A binder for this site on an AsnC family transcriptional regulator from Pseudomonadota faced a mixed chemical problem: it had to cover nonpolar side chains spread over a helix and neighbouring strands, while accommodating the charges and exposed backbone around them.

Target sequence: MIERTVALLSTQKLGLSMTVFVEVKLSGHGRRYLAEFEEAIIGHPEVLECYTMAGGMDFMLKVVAQDIASYERFLRDHLLQLPHVHEAHSNIAMSTVKRTTELPLD

The starting design was a 73-residue minibinder that met the site with two helices.

Starting sequence: SLSEAERERLLRELVAINDEARRAYANIQRLADKRDNRGEPLSRAERDEFYRSQVRFQELIQAYARVDRLAAQ

The predicted pose of the binder on its target:
Amino acid sequence: MIERTVALLSTQKLGLSMTVFVEVKLSGHGRRYLAEFEEAIIGHPEVLECYTMAGGMDFMLKVVAQDIASYERFLRDHLLQLPHVHEAHSNIAMSTVKRTTELPLD
Amino acid sequence: SLSEAERERLLRELVAINDEARRAYANIQRLADKRDNRGEPLSRAERDEFYRSQVRFQELIQAYARVDRLAAQ
């Protein structure tokens, strides 16, 4: 019983992640700039999703971290060191109001 | 530039801010889970706590960023 309870708490702990949405602007344009950033981002398991964006910013990232200290370390030591990063704007999600995989079919 | 003692003090402050932010964040997640996953309405006291925890978390994010910049000097 106790071991089973501990396992459930550990699973919840591993699933309890702070989500940060990060807008990234690169210092230059062109296929090479995009490709080098895209290649480098793949090696970071903290980045769950990375989208190319239309408009003023180049990428939108979904990043997970355990707390603000760990996110700030990731930002400083990893994200801002990625090739060609000019700007990064972090938006920490406080709670999920809605999330679904159902598509509006009608 | 910062002395070593000043940097150490700022680093201790960052630990304290992060610890409080973790507690505020945990409160937000607990109350959101109750409302959204367990389908239980929040009491007035719980709604107040939920709101205050969100405000506090935002304050702590800002405080962390300010102290972190000072510690990096």

All structures and outcomes here were computed, so experiments might show different effects on binding. Each variant was compared with the parent sequence, meaning the best design up to that point, and a change was carried forward only if it improved on that parent.

## Variant 1: A65F

Ala65, on the binder's second helix, had no steady contact with the target. Phenylalanine was predicted to be beneficial, and A65F entered the parent sequence. The ring lay against target Ile68 and Glu72, probably covering surface that a methyl group could not reach. Nearby, binder Ile61 gained contact with target Ile68, while binder Asp68 met target Glu72 and lost its salt bridge to target Arg76.

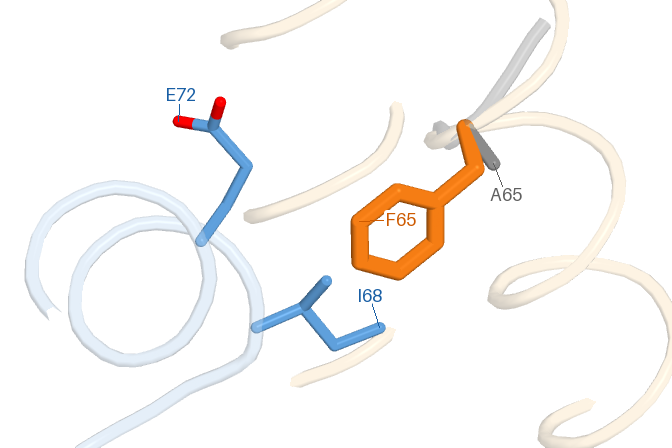
A65F is shown beside target Ile68 and Glu72, with the old side chain gray, the new one orange and target residues blue. Each close-up shows one of several predicted models, with close polar atoms joined by dashes; only those that persist from model to model count as bonds in the text.

## Variant 2: D19P

Asp19, on the binder's first helix, also lacked a consistent partner. Predicted affinity was far lower with proline, and no reliable bound arrangement emerged. Proline cannot donate a backbone hydrogen bond, so it probably disrupted the helix that presented the neighbouring interface residues.

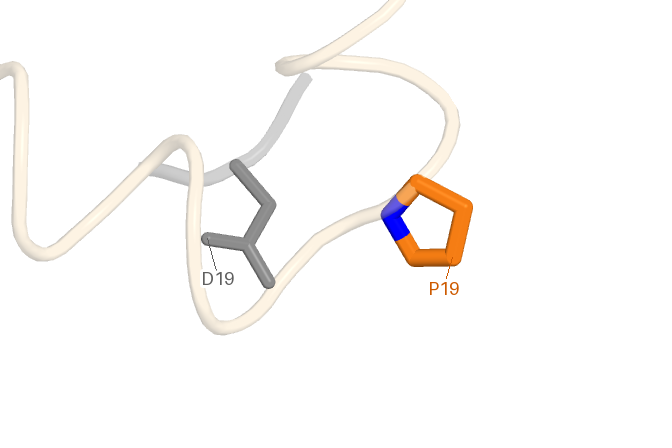
D19P is overlaid on the earlier pose, with no target residue near enough to draw.

## Variant 3: Y25M

Binder Tyr25 hydrogen-bonded to the backbone of target Ser17 and touched Ser17, Met18 and Met94. The methionine variant was a poorer predicted binder. It kept only the Met94 contact, and binder Gln29 moved its hydrogen bond from the target backbone at Met94 to Ser17. Methionine apparently could not replace a broad ring tipped with a hydroxyl.

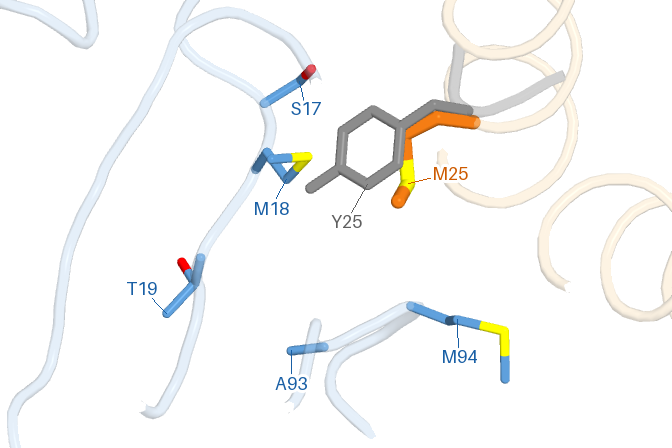
Y25M is shown with target Ser17, Met18 and Met94.

## Variant 4: F57Y

Binder Phe57 sat among target Ile68, Ile92 and Met94. Adding a hydroxyl was expected to hurt greatly. Tyrosine retained only Met94, while binder Tyr25 lost target Met18 and binder Gln58 lost target Met94. The longer, polar tip was probably hard to accommodate in this greasy patch.

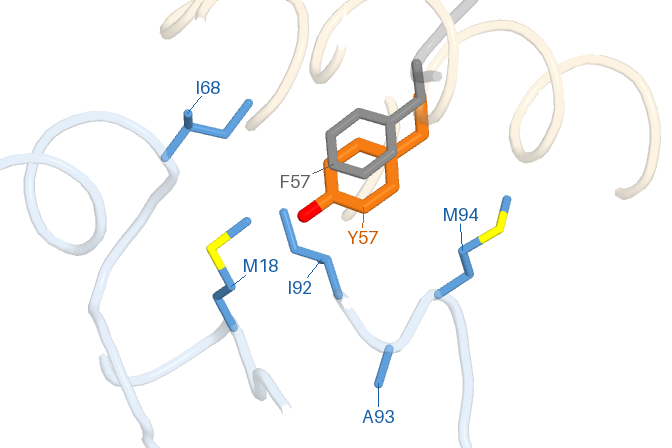
F57Y appears among target Met18, Ile68, Ile92 and Met94.

## Variant 5: Y25E

Glutamate next replaced binder Tyr25, whose partners were target Ser17, Met18 and Met94. The change was predicted to be strongly deleterious, and the binder could not be placed with confidence. Beyond removing the ring, it likely put a charge beside nonpolar methionines, where shedding water would be costly.

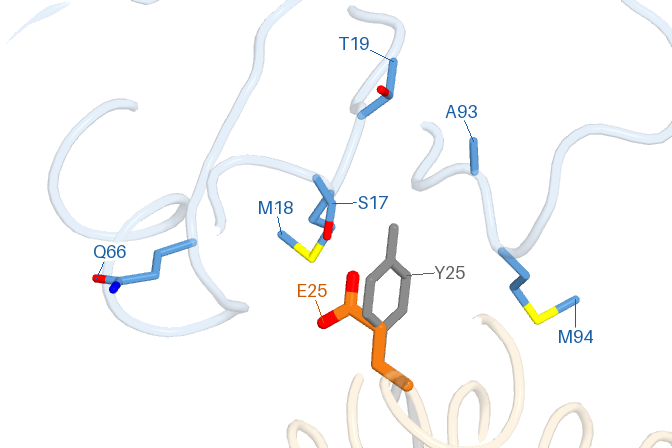
Y25E is superimposed on the earlier pose near target Ser17, Met18 and Met94.

## Variant 6: Q54K

Binder Gln54 rested against target Met94. Lysine was predicted to be neutral and was not adopted. It made the same contact, suggesting that the length of the side chain mattered more than its terminal group.

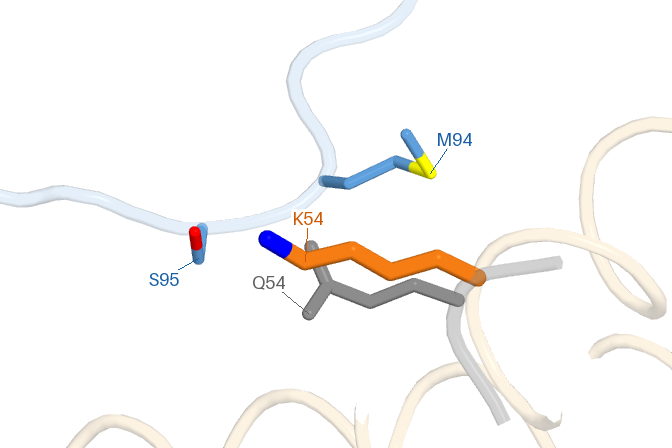
Q54K is shown beside target Met94 and Ser95.

## Variant 7: D68R

Binder Asp68 touched target Glu72, bringing negative charges together. Arginine was predicted to boost binding, and D68R joined A65F in the parent sequence. It formed a salt bridge with Glu72. Turning repulsion into attraction apparently outweighed both its proximity to the positive target Arg76 and the loss of contact between binder Phe65 and target Ile68.

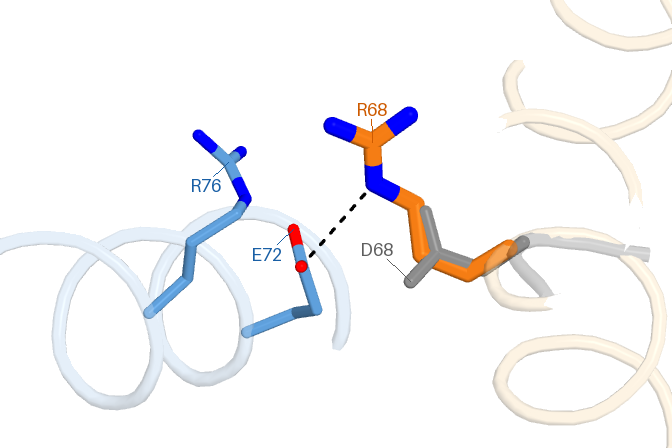
D68R is shown with target Glu72 and Arg76.

## Variant 8: Q29W

Binder Gln29 made a hydrogen bond to the backbone of target Met94. Tryptophan gave a much poorer predicted binder. The indole touched target Leu16 instead, a nonpolar contact that seemingly could not repay the lost bond or the cost of fitting in a bulky ring.

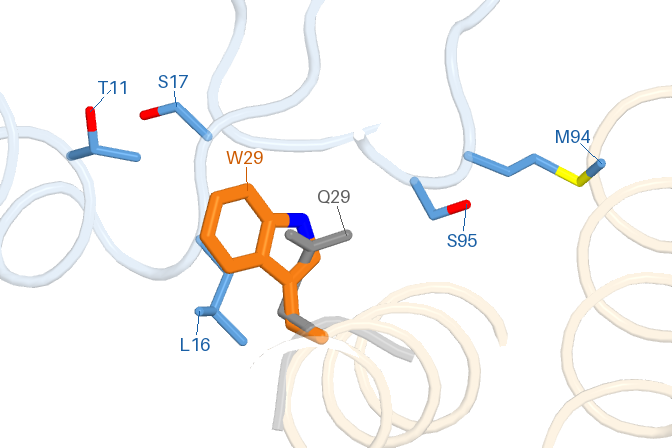
Q29W appears near target Leu16, Ser17 and Met94.

## Variant 9: Q58N

Binder Gln58 leaned on target Met94. Shortening it to asparagine lowered predicted affinity. The amide remained but no steady contact did, presumably because the side chain now fell short.

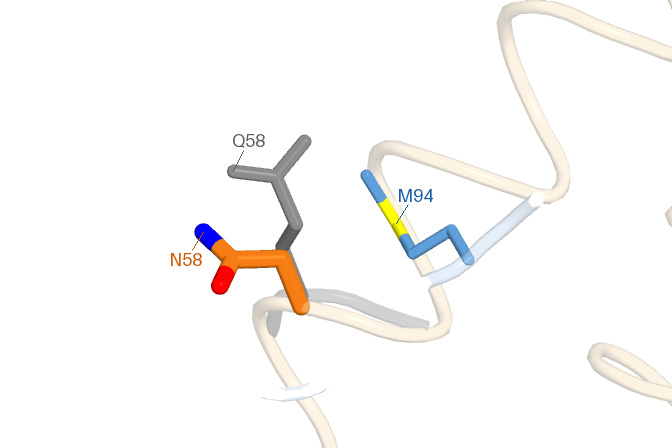
Q58N is shown with target Met94.

## Variant 10: Q54N

The same shortening was applied to binder Gln54, another neighbour of target Met94. It was predicted to diminish binding. Asparagine still touched Met94, so the contacts did not explain the result, although the tolerance of lysine hinted at a preference for longer side chains, which also suit helices better.

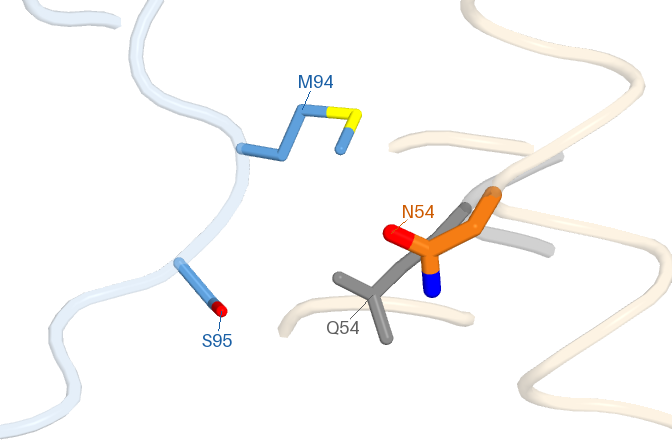
Q54N appears beside target Met94 and Ser95.

## Variant 11: L60I

Binder Leu60 only grazed target Ile68. Its isomer, isoleucine, was expected to hurt severely. The new residue had no steady target contact, and target Ile68 lost binder Phe57 while regaining binder Phe65. Branching near the backbone may have disturbed the binder's own packing, but these modest shifts did not account for so large an effect.

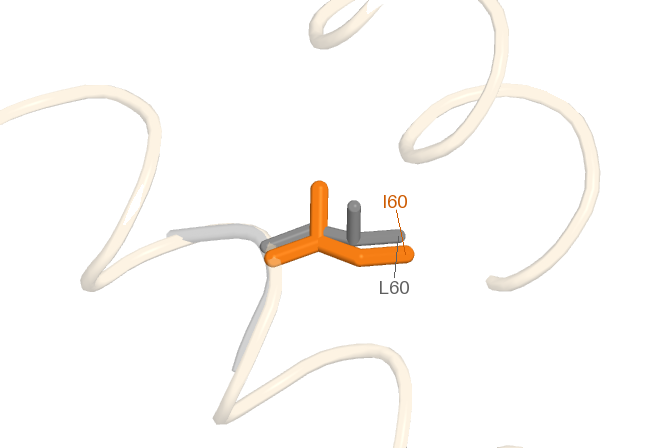
L60I is shown with no target residue close enough to include.

## Variant 12: I61W

Binder Ile61 contacted target Ile68 and Ile92. Predicted affinity was higher with tryptophan, so I61W was carried forward with A65F and D68R. The indole kept those partners and reached target Val20, Tyr71 and Ser90, probably filling space between the target's helix and strands. Binder Phe57 also gained target Met18, though binder Gln58 lost target Met94.

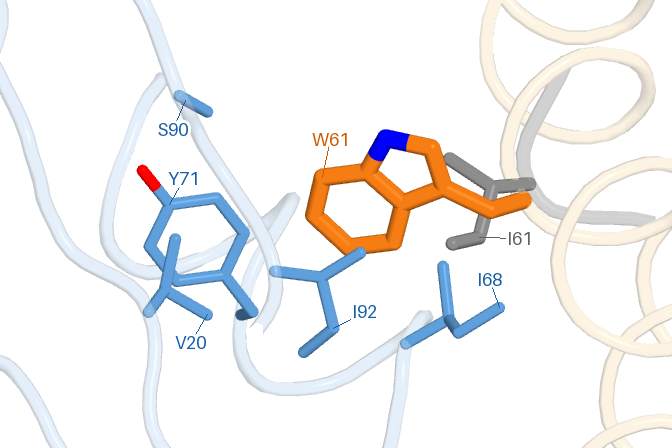
I61W is shown among target Val20, Ile68, Tyr71, Ser90 and Ile92.

## Variant 13: N18V

Binder Asn18 hydrogen-bonded to target Asp67 and to the target backbone at Ile68 and Ala69. Valine was predicted to be highly deleterious. It merely brushed target Ile68 and Glu72, and the binder shifted, forming some new contacts but separating its Ala21, Arg22 and Tyr25 from target Ile68, Asp67 and Ser17, respectively. The amide's hydrogen bonds had probably held the helix in register.

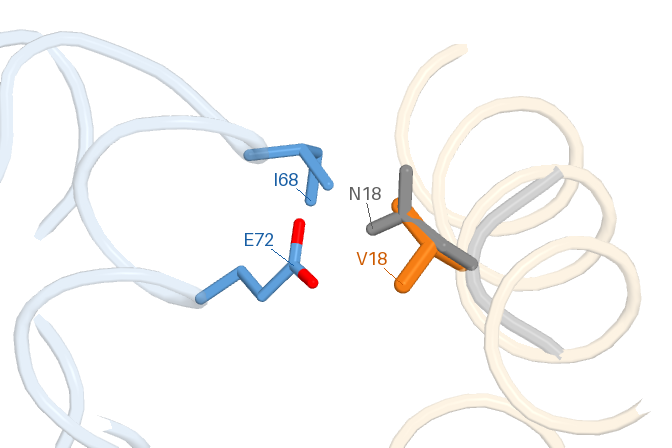
N18V is shown near target Ile68 and Glu72, with the old binder overlaid on the new pose.

## Variant 14: F57L

Binder Phe57 by now touched target Met18, Ile68, Ile92 and Met94. Leucine left predicted affinity about the same, and phenylalanine stayed. Leucine held on to Ile92 and Met94, while binder Trp61 picked up target Asn91 and binder Phe65 regained target Ile68. Given the tyrosine result, nonpolar character seemed more important than aromaticity, at least with Trp61 alongside.

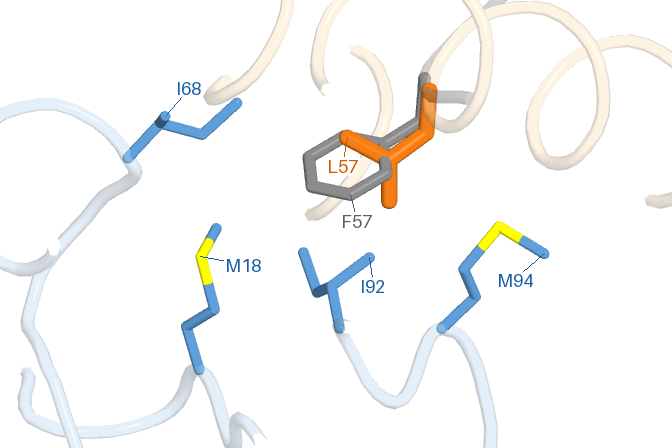
F57L appears with target Met18, Ile68, Ile92 and Met94.

## Variant 15: Y64V

Binder Tyr64 lay across target Ile68, Ala69 and Glu72. Valine was predicted to diminish binding sharply, and no dependable model of the complex resulted. A short, branched side chain probably could not span this face of the target helix.

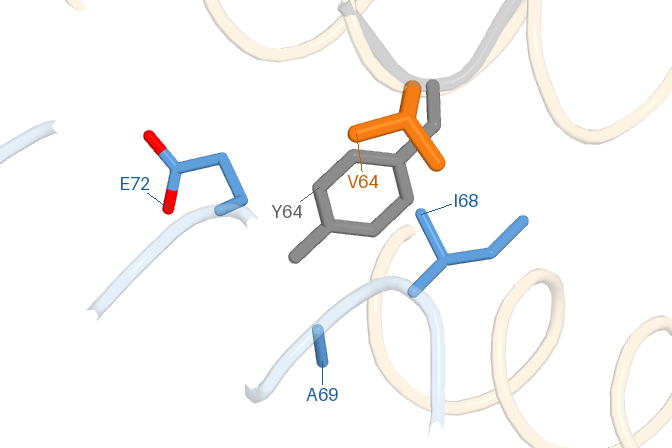
Y64V is shown beside target Ile68, Ala69 and Glu72.

## Variant 16: R22K

Binder Arg22 formed a salt bridge with target Asp67. Lysine was expected to make little difference and was not retained. It still touched Asp67 but lacked the bridge, which suggested that a long, positive side chain nearby was sufficient.

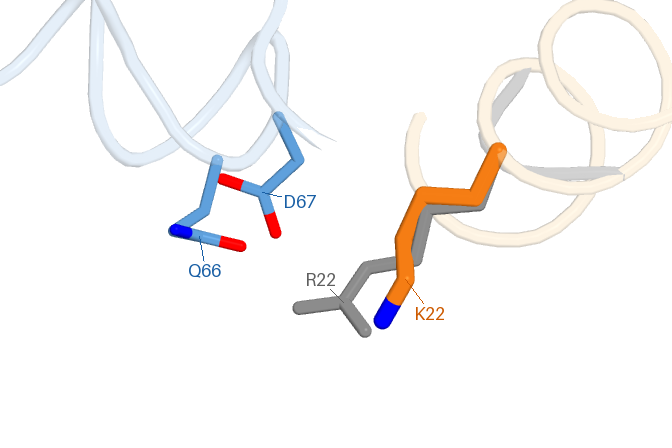
R22K appears near target Gln66 and Asp67.

## Variant 17: W61L

Binder Trp61 reached target Val20, Ile68, Tyr71, Ser90 and Ile92. With leucine, predicted affinity fell. Like the original isoleucine, it touched only Ile68 and Ile92. Binder Phe57 lost target Met18 and binder Phe65 lost target Tyr71, and gains elsewhere apparently did not compensate for the vacated space.

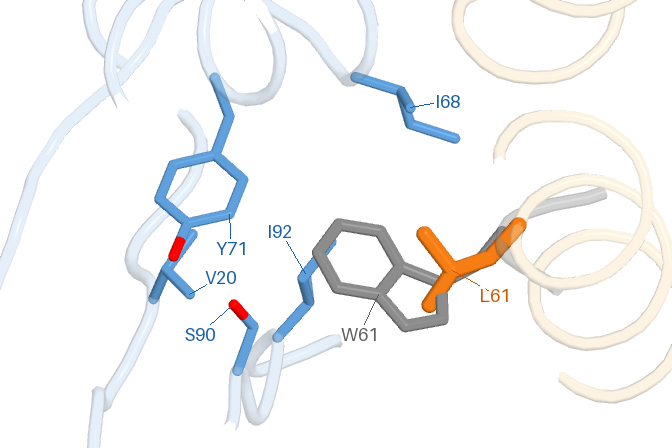
W61L is shown among target Val20, Ile68, Tyr71, Ser90 and Ile92.

## Variant 18: N18K

Lysine replaced binder Asn18, the hydrogen-bonding partner of target Asp67 and the adjoining backbone. This variant was a far poorer predicted binder, with no trustworthy placement on the target. Although lysine could attract aspartate, it probably could not reproduce the geometry of the short amide.

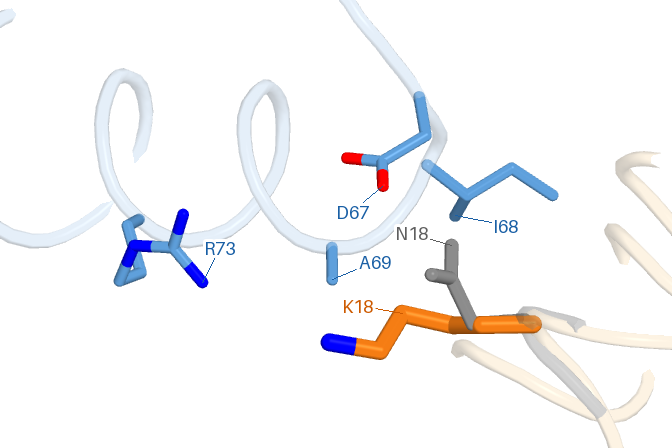
N18K is overlaid on the earlier pose near target Asp67, Ile68 and Ala69.

## The resulting design

The best design was variant 12, which combined A65F/D68R/I61W and was a far better predicted binder than the start, with a confidently modelled interface.

Final sequence: SLSEAERERLLRELVAINDEARRAYANIQRLADKRDNRGEPLSRAERDEFYRSQVRFQELWQAYFRVRRLAAQ

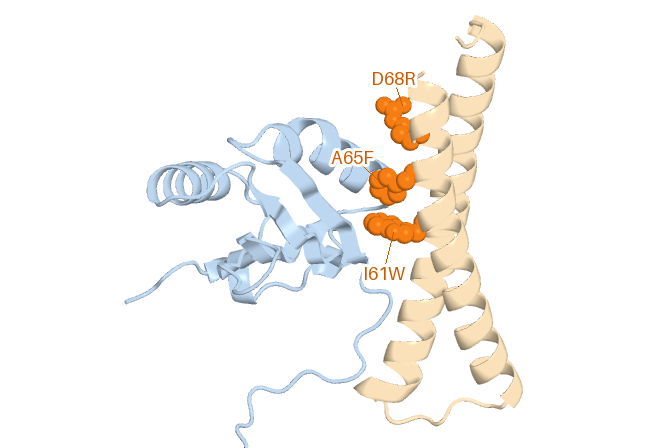
The final complex is shown with the target pale blue, the binder pale orange and the side chains that differ from the start as orange spheres.

On the binder's second helix, the predictions favored broad nonpolar coverage: tryptophan at 61 between the target's helix and strands, with tyrosine at 64 and phenylalanine at 65 against that helix. Binder position 57 accepted phenylalanine or leucine against target Ile92 and Met94. At the edge, arginine was preferred to aspartate at binder position 68, opposite target Glu72.

On the first helix, the predictions favored precise hydrogen bonds, notably to the target backbone, from binder Asn18, Tyr25 and Gln29. There was more freedom at binder position 22, which took arginine or lysine, just as 54 on the other helix took glutamine or lysine.

The predictions argued against replacing those hydrogen-bonding residues, shrinking the rings at binder positions 61 and 64, adding a hydroxyl at 57, or shortening the glutamines at 54 and 58. They also disfavored proline at 19 and isoleucine at 60, where residues with little or no target contact probably helped keep the binding helices in shape.